The target was a DUF2147 domain-containing protein from Sphingomonadaceae, with the sequence: MNRKLLTKTMAVMLAALALSPAASQAQSVNTDGDHNAGQVMGTWINPRGTVKVQTGDCGTNLCGRVVWAAPAAEADARGSGVGQLIGTELLRDYRAAGTGHYQGTVYVPDMGRTFYSTIDQRDPNDIRISGCILGGLLCKSQDWHRV

The starting design was a 67-residue minibinder: DDDDDNGGLFYMLDADPREYSSVFKLLDLKKQGLGPNSKKFKKILKTLKKYSNKKDFEKVKKAILKQ

Predicted starting complex, target first:
Amino acid sequence: MNRKLLTKTMAVMLAALALSPAASQAQSVNTDGDHNAGQVMGTWINPRGTVKVQTGDCGTNLCGRVVWAAPAAEADARGSGVGQLIGTELLRDYRAAGTGHYQGTVYVPDMGRTFYSTIDQRDPNDIRISGCILGGLLCKSQDWHRV
Amino acid sequence: DDDDDNGGLFYMLDADPREYSSVFKLLDLKKQGLGPNSKKFKKILKTLKKYSNKKDFEKVKKAILKQ
């Protein structure tokens, strides 16, 4: 007889209604939305109407993630190995480089690559996103519209 | 406006993807020791010319050959 130790009791620590976990919430980062020439915060749709990217702060830099995509775009991304297009960060680590101008990198899933990139706010509802190679010698761009 | 994209949908840049991919292929060929005299290099350069506007093509060609 040994006392095998009936450890059957678990502490019925009921008390504490501590049911809500500590509230550690994501803060709204830069207030809300647009600011000055940086009206770059918002949700933007590509010219083809197939992807919406929401821009926001990621740490100290600007970023943008897919928040919506047409079904064909999602299927194509899966075929290209992206897995899950919604939530993917297409716009990465942009820093301000003058009023309404930002520099960072863009991930282009169809090409499986990131490129040096600029974002230029052309007016409150239009930004131009460029991707560049060869040290900036060749840049191509698209105009995205706020939605 | 055009038809589009049932299939190739993340053109974040207003360009045919073959323009940028041709540049990367030409740089890779140079790294392998193949220059503008090789058939492969000439073929890819022709593709770059097809998918670039004239100003960009001449600028990019010059930069690639200079290296």
């Amino acid at each position: 007889m040994n006392r095998k130790l009936l450890t059957k009791t678990m502490a019925v620590m009921l008390a504490a209604l501590a049911l809500s976990p500590a509230a550690s919430q994501a803060q709204s980062v830069n207030t809300d939305g647009d600011h000055n020439a940086g009206q770059v915060m918002g949700t933007w749709i590509n010219p083809r109407g197939t992807v919406k990217v929401q821009t926001g702060d990621c740490g100290t830099n600007l970023c943008g993630r897919v928040v919506w995509a047409a079904p064909a775009a999602e299927a194509d991304a899966r075929g290209s190995g992206v897995g899950q297009l919604i939530g993917t960060e297409l716009l990465r680590d942009y820093r301000a480089a003058g009023t309404g101008h930002y520099q960072g990198t863009v991930y282009v899933p169809d090409m499986g690559r990131t490129f040096y990139s600029t974002i230029d706010q052309r007016d409150p509802n239009d930004i131009r996103i460029s991707g560049c190679i060869l040290g900036g010698l060749l840049c191509k761009s698209q105009d995205w519209h706020r939605v | 406006d055009d038809d589009d994209d049932n299939g190739g949908l993340f053109y974040m840049l207003d360009a045919d993807p073959r323009e940028y991919s041709s540049v990367f292929k030409l740089l890779d060929l140079k790294k392998q020791g193949l220059g503008p005299n090789s058939k492969k290099f000439k073929k890819i350069l022709k593709t770059l010319k097809k998918y670039s506007n004239k100003k960009d093509f001449e600028k990019v060609k010059k930069a690639i050959l200079k290296q």

The site combined hydrophobic target residues, including M111, F115, I133, L134 and L138, with the charged R48, D110 and K140. The binder initially met it with an N-terminal loop and its first and third helices. All structures and outcomes described here are computational predictions, untested by experiment. Each trial was built on and compared with the best design so far, termed the reference.

## Trial 1: positions 5, 23, 27 and 63

In silico, D5Y+V23M+L27A+A63L greatly lowered affinity for the target. Binder V23 had rested against target I133 and L134, whereas the other three residues were peripheral. A longer methionine may have fitted that patch poorly, but the variant could not be placed reliably, so the cause remained uncertain.

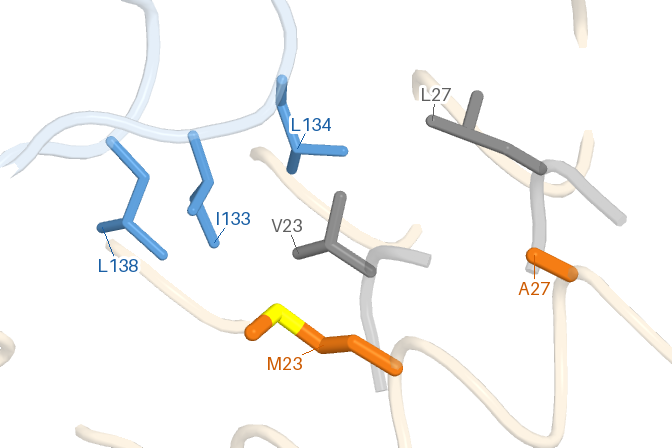
V23M and L27A near target I133, L134 and L138, with old side chains gray, new ones orange and target residues blue. The close-ups each come from a single predicted structure, whose polar contacts are dashed; the text follows the consensus of the predictions, so the two can differ.

## Trial 2: positions 10, 13, 14 and 24

The F10N+L13Q+D14E+F24L variant was predicted to engage the target less strongly than the reference did. Binder F10 had covered target A77, L85, P109 and D110, but N10 made no lasting contact, and Q13 lost the leucine's packing as the binder shifted. Although E14 hydrogen-bonded to target S141 and L24 still met target F115 and I133, making two hydrophobic loop residues polar probably cost more.

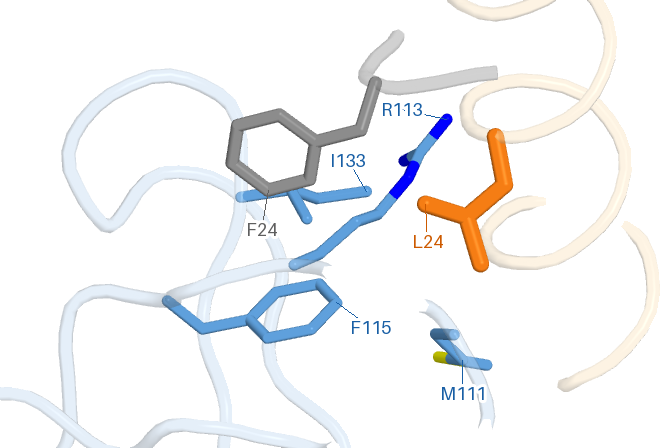
F24L near target M111, R113, F115 and I133, with the old binder overlaid on the new pose.

## Trial 3: position 9

L9Y pushed predicted binding upward and became the reference. The backbone hydrogen bond of this loop residue moved from target D110 to D76, while neighbouring binder F10 exchanged packing against target D110 for L90. The tyrosine may therefore have helped by reseating the loop.

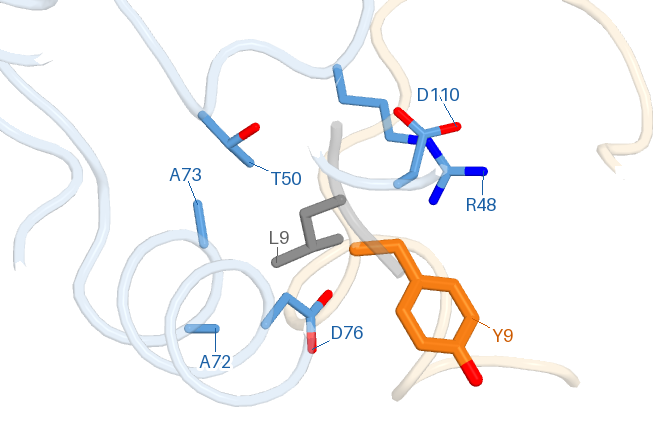
L9Y near target R48, T50, D76 and D110.

## Trial 4: positions 5, 13, 20 and 23

Swapping in D5N+L13F+Y20V+V23Y left a far weaker predicted binder, with no dependable binding geometry. In the first helix, binder Y20 had contacted six target residues and hydrogen-bonded to the target backbone at G131, L138 and K140. Valine could hardly fill that space, and the larger rings at binder positions 13 and 23 may have added crowding.

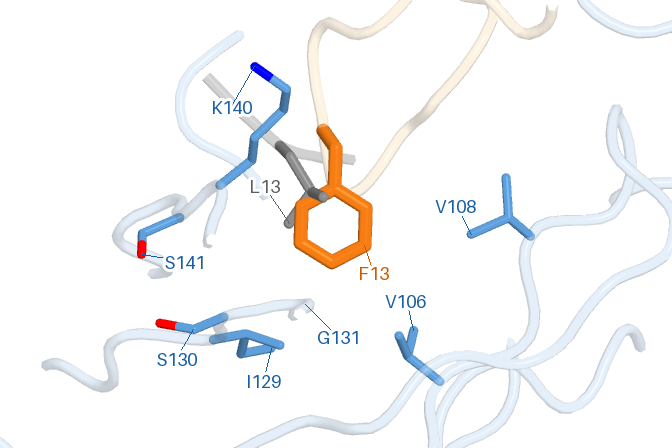
L13F near target V108, S130, G131, K140 and S141.

## Trial 5: positions 6, 17, 20 and 24

N6A+P17K+Y20F+F24I strengthened modelled binding and was carried forward. Binder K17 retained the proline's contact with target M111 and added a salt bridge to D110. F20 lost the tyrosine's hydrogen bonds but stayed against target F115, I133 and L138, suggesting that the ring mattered more than the hydroxyl. I24 kept its predecessor's partners, and A6 only grazed target R48. The new charge pair was a plausible contributor, though it was not tested alone.

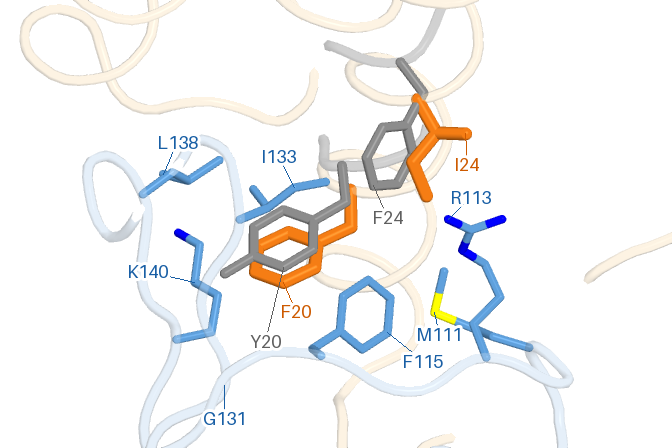
Y20F and F24I near target R113, F115, I133, L138 and K140.

## Trial 6: positions 13, 17, 24 and 56

As a variant of the reference, L13I+K17R+I24A+D56E was predicted to be a much weaker binder. Binder A24 kept contact with target R113 but no longer reached F115 or I133. R17 preserved the salt bridge to target D110, E56 added one to target K140, and position 13 remained marginal. The additional charge pair apparently could not offset the lost hydrophobic packing.

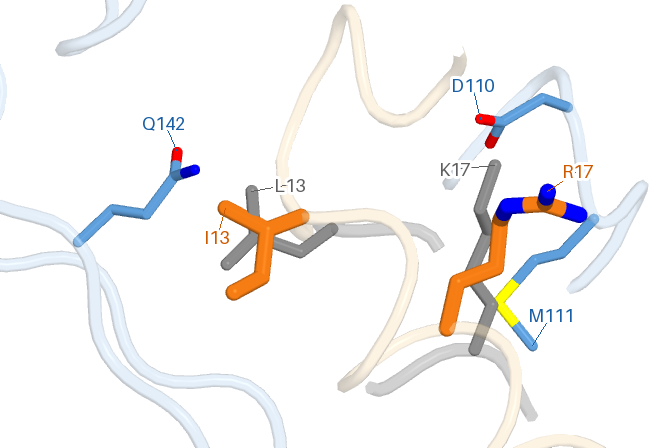
K17R and L13I near target D110, M111 and Q142.

## Trial 7: positions 10, 24 and 63

In silico, F10I+I24F+A63Y raised affinity, giving a new reference. In the third helix, binder A63 had scarcely reached target L137, whereas the larger Y63 lay against both L134 and L137. I10 maintained hydrophobic contact with target A77 and L85, and the restored F24 met the same residues as I24. Binder G7 and Y9 also gained hydrogen bonds to target R48, so the benefit could have come from either region.

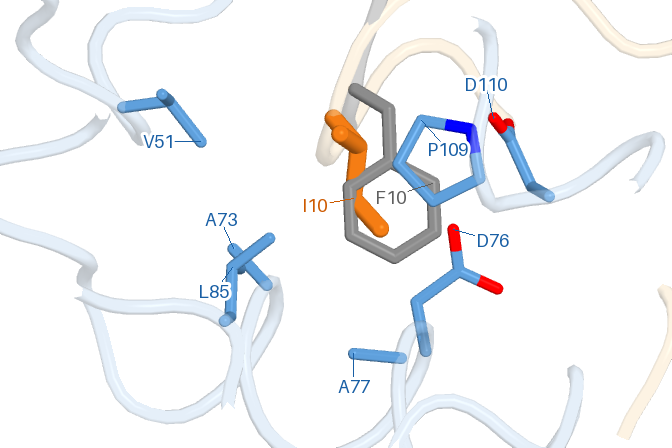
F10I near target D76, A77, L85 and P109.

## Trial 8: positions 8, 9, 10 and 20

The G8V+Y9F+I10V+F20L variant engaged the target far less strongly in the model. The binder shifted, with V8 now against target D76 and D110. F9 lost the tyrosine's hydrogen bonds to target N46, R48 and T50, and V10 had no stable partner. L20 met only target M111, abandoning F115, I133, L138 and K140. Both loop and helix thus seemed to lose their anchors.

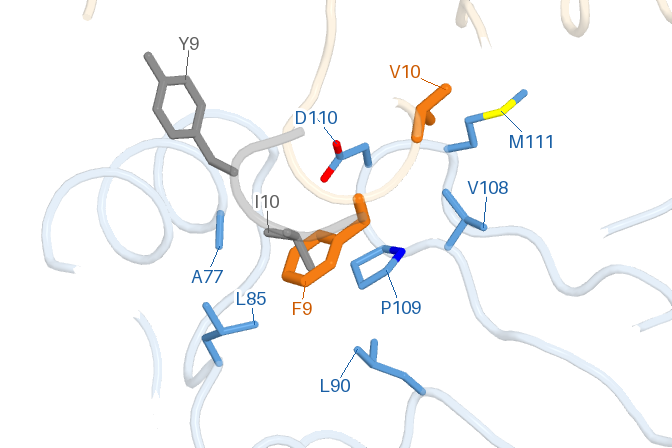
Y9F and I10V near target A77, L85, V108 and D110, with the old binder overlaid on the new pose.

## Trial 9: positions 11, 16, 20 and 27

Y11A+D16L+F20H+L27P pushed predicted binding sharply downward, and no credible complex emerged. Alanine removed the binder ring that had lain against target V106, V108, I129 and W144, while histidine made position 20 more polar. Proline may also have disrupted the first helix, but these effects could not be separated.

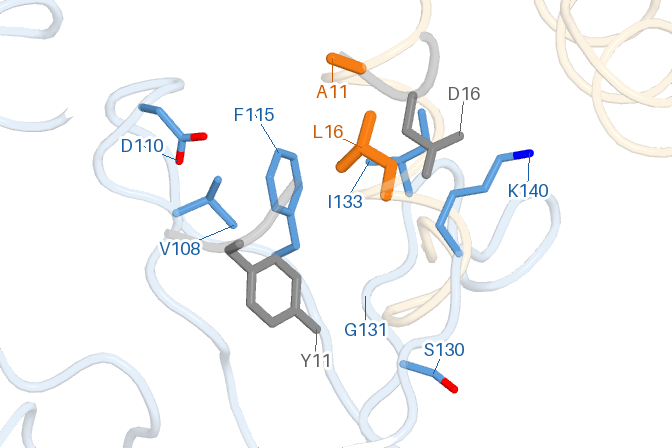
Y11A and D16L near target V108, F115 and K140, with the variant overlaid on the earlier pose.

## Trial 10: positions 4, 12, 16 and 56

Swapping in D4N+M12F+D16V+D56N produced a stronger predicted binder, which became the reference. Binder F12 kept the methionine's contacts with target V108 and M111 and extended to the aromatic F115. V16 and N56 retained their respective target partners, K140 and L138.

Although N4 made little contact, the surrounding binder tail engaged: D1 formed a salt bridge with target R128, and D3 and D5 paired with the backbone of target S141. These gains and the added ring plausibly outweighed the loss of some loop hydrogen bonds to target N46 and R48.

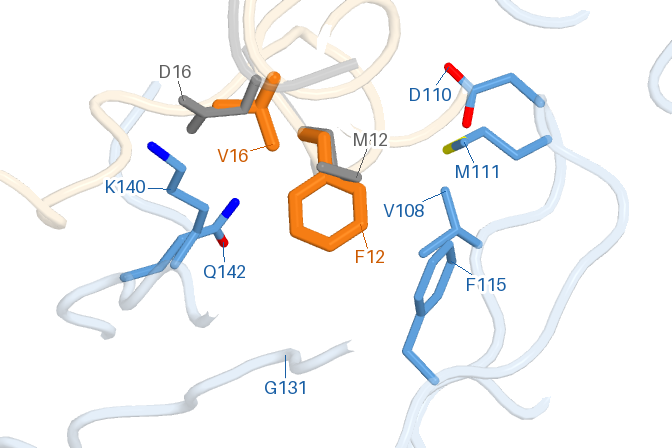
M12F and D16V near target V108, M111, F115 and K140.

## Trial 11: positions 5, 9, 11 and 12

D5V+Y9Q+Y11V+F12V greatly weakened modelled binding. Three aromatic residues were removed from the binder loop, and their replacements made little or no contact in the shifted complex. V5 also lost the aspartate's hydrogen bonds to target S141 and Q142. The smaller side chains probably could not span the surface that the rings had covered.

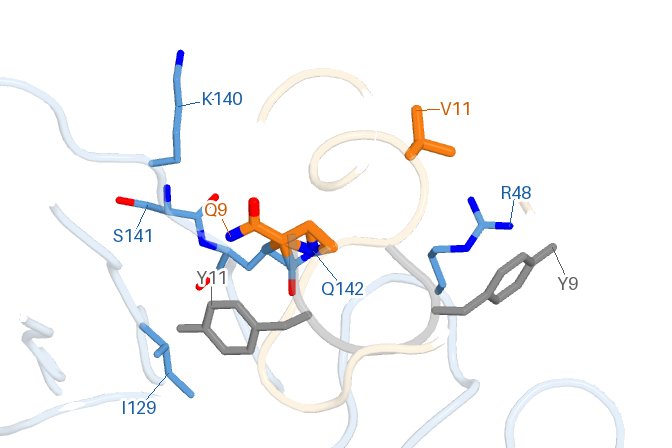
Y9Q and Y11V near target R48, S141 and Q142, with the old binder overlaid on the new pose.

## Trial 12: position 3

As a variant of the reference, D3Y was a weaker binder by prediction. Binder Y3 lost the backbone pairing with target S141, and the bonds from binder D1 to target R128 and from binder D5 to target S141 and Q142 disappeared too. Although D3 had bonded through its backbone, its small acidic side chain apparently helped to position the whole tail.

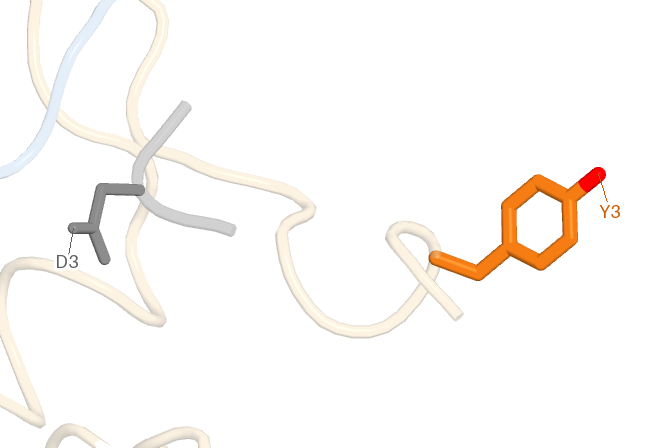
D3Y, with the old binder overlaid on the new pose and no target residue near enough to be drawn.

## Trial 13: positions 9, 12 and 24

In silico, Y9F+F12R+F24Y lowered affinity substantially. Binder R12 left the hydrophobic patch at target V108, M111 and F115 and lay against D76, close to the like-charged R48. F9 moved towards target V106 and I129, while Y24 kept the former contacts. Placing a charge at a hydrophobic position may have driven the rearrangement, although Y9F could also have contributed.

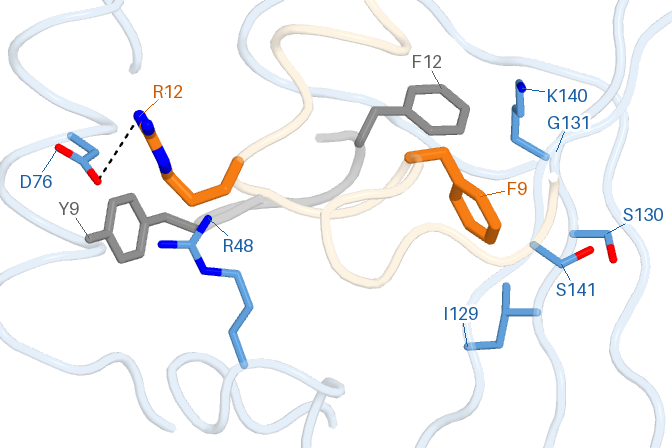
Y9F and F12R near target R48, D76, I129 and K140, with the old binder overlaid on the new pose.

## Trial 14: position 19

The E19P variant was predicted to engage the target much less strongly than the reference did. Binder E19 had rested on target L138 and formed a salt bridge with K140; proline merely lay against K140, and the binder shifted. Because proline removes both the charge and a backbone hydrogen-bond donor, distortion of the first helix may have compounded the loss.

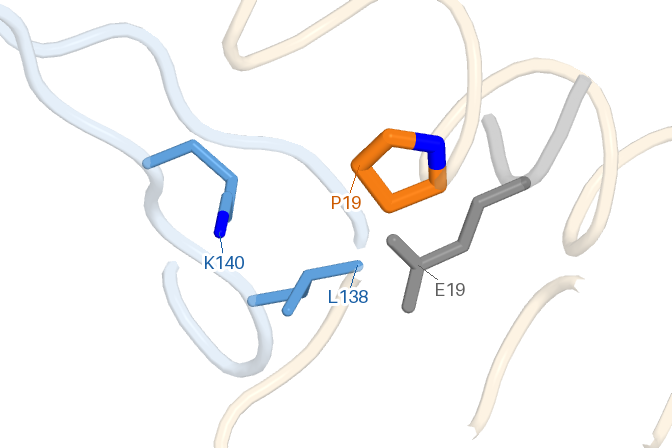
E19P near target L138 and K140.

## Trial 15: position 7

G7S pushed computed binding steeply downward. The backbone hydrogen bond from binder G7 to target R48 gave way to glancing contacts with R48 and D76. Binder D5 also lost its hold on target Q142, and Y9 its packing against target T50. Glycine probably permitted a loop conformation that even serine could not readily adopt.

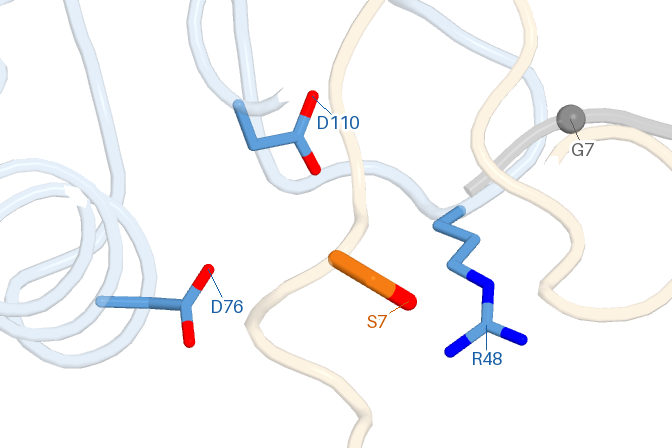
G7S near target R48, D76 and D110, with the old binder overlaid on the new pose.

## Trial 16: positions 17, 23, 24 and 63

Swapping in K17R+V23P+F24W+Y63F left a far weaker predicted binder that could not be positioned with confidence. All four original residues had touched the target. Proline may have broken the first helix where binder V23 met target I133 and L134, and tryptophan may have crowded the adjacent surface, but there were no reliable contacts to confirm either explanation.

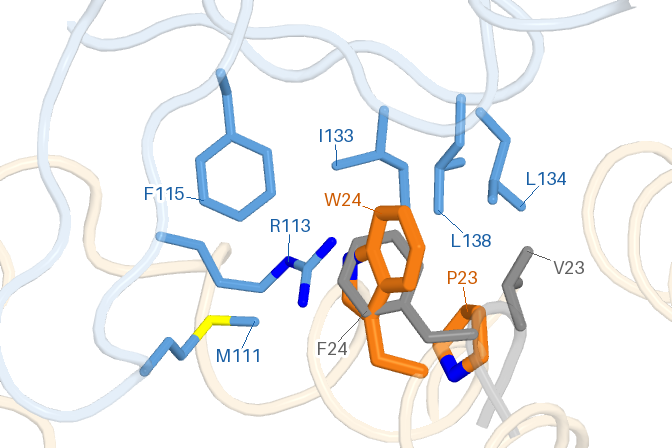
F24W and V23P near target R113, F115, I133 and L134.

## The resulting design

The best design came from trial 10 and combined the mutations retained in trials 3, 5, 7 and 10: DDDNDAGGYIYFLDAVKREFSSVFKLLDLKKQGLGPNSKKFKKILKTLKKYSNKKNFEKVKKYILKQ

Its interface was modelled with confidence, and it was predicted to bind far better than the starting design.

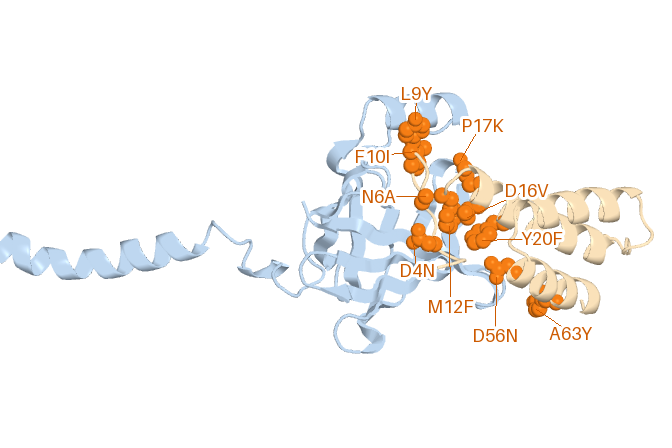
The final complex, with the target pale blue, the binder pale orange and side chains that differ from the start as orange spheres.

The predictions favored a binder that covered the target's hydrophobic surface with both loop and helices. In the loop, this meant aromatic residues at positions 9, 11 and 12, facing the target around A73, W144 and F115 respectively, and a sizeable hydrophobic residue at 10. In the helices, it meant a phenyl ring at 20, valine at 23 and phenylalanine or isoleucine at 24 around target I133, with V60 and Y63 against target L134. Most of these preferences were inferred from combined mutations.

At the margins, the predictions favored binder D1, K17 and E19 opposite target R128, D110 and K140, with D3 and D5 aligned along target S141 and glycine kept at position 7. They argued against shrinking the aromatic anchors, placing polar or charged side chains at hydrophobic positions, and introducing proline within the first helix.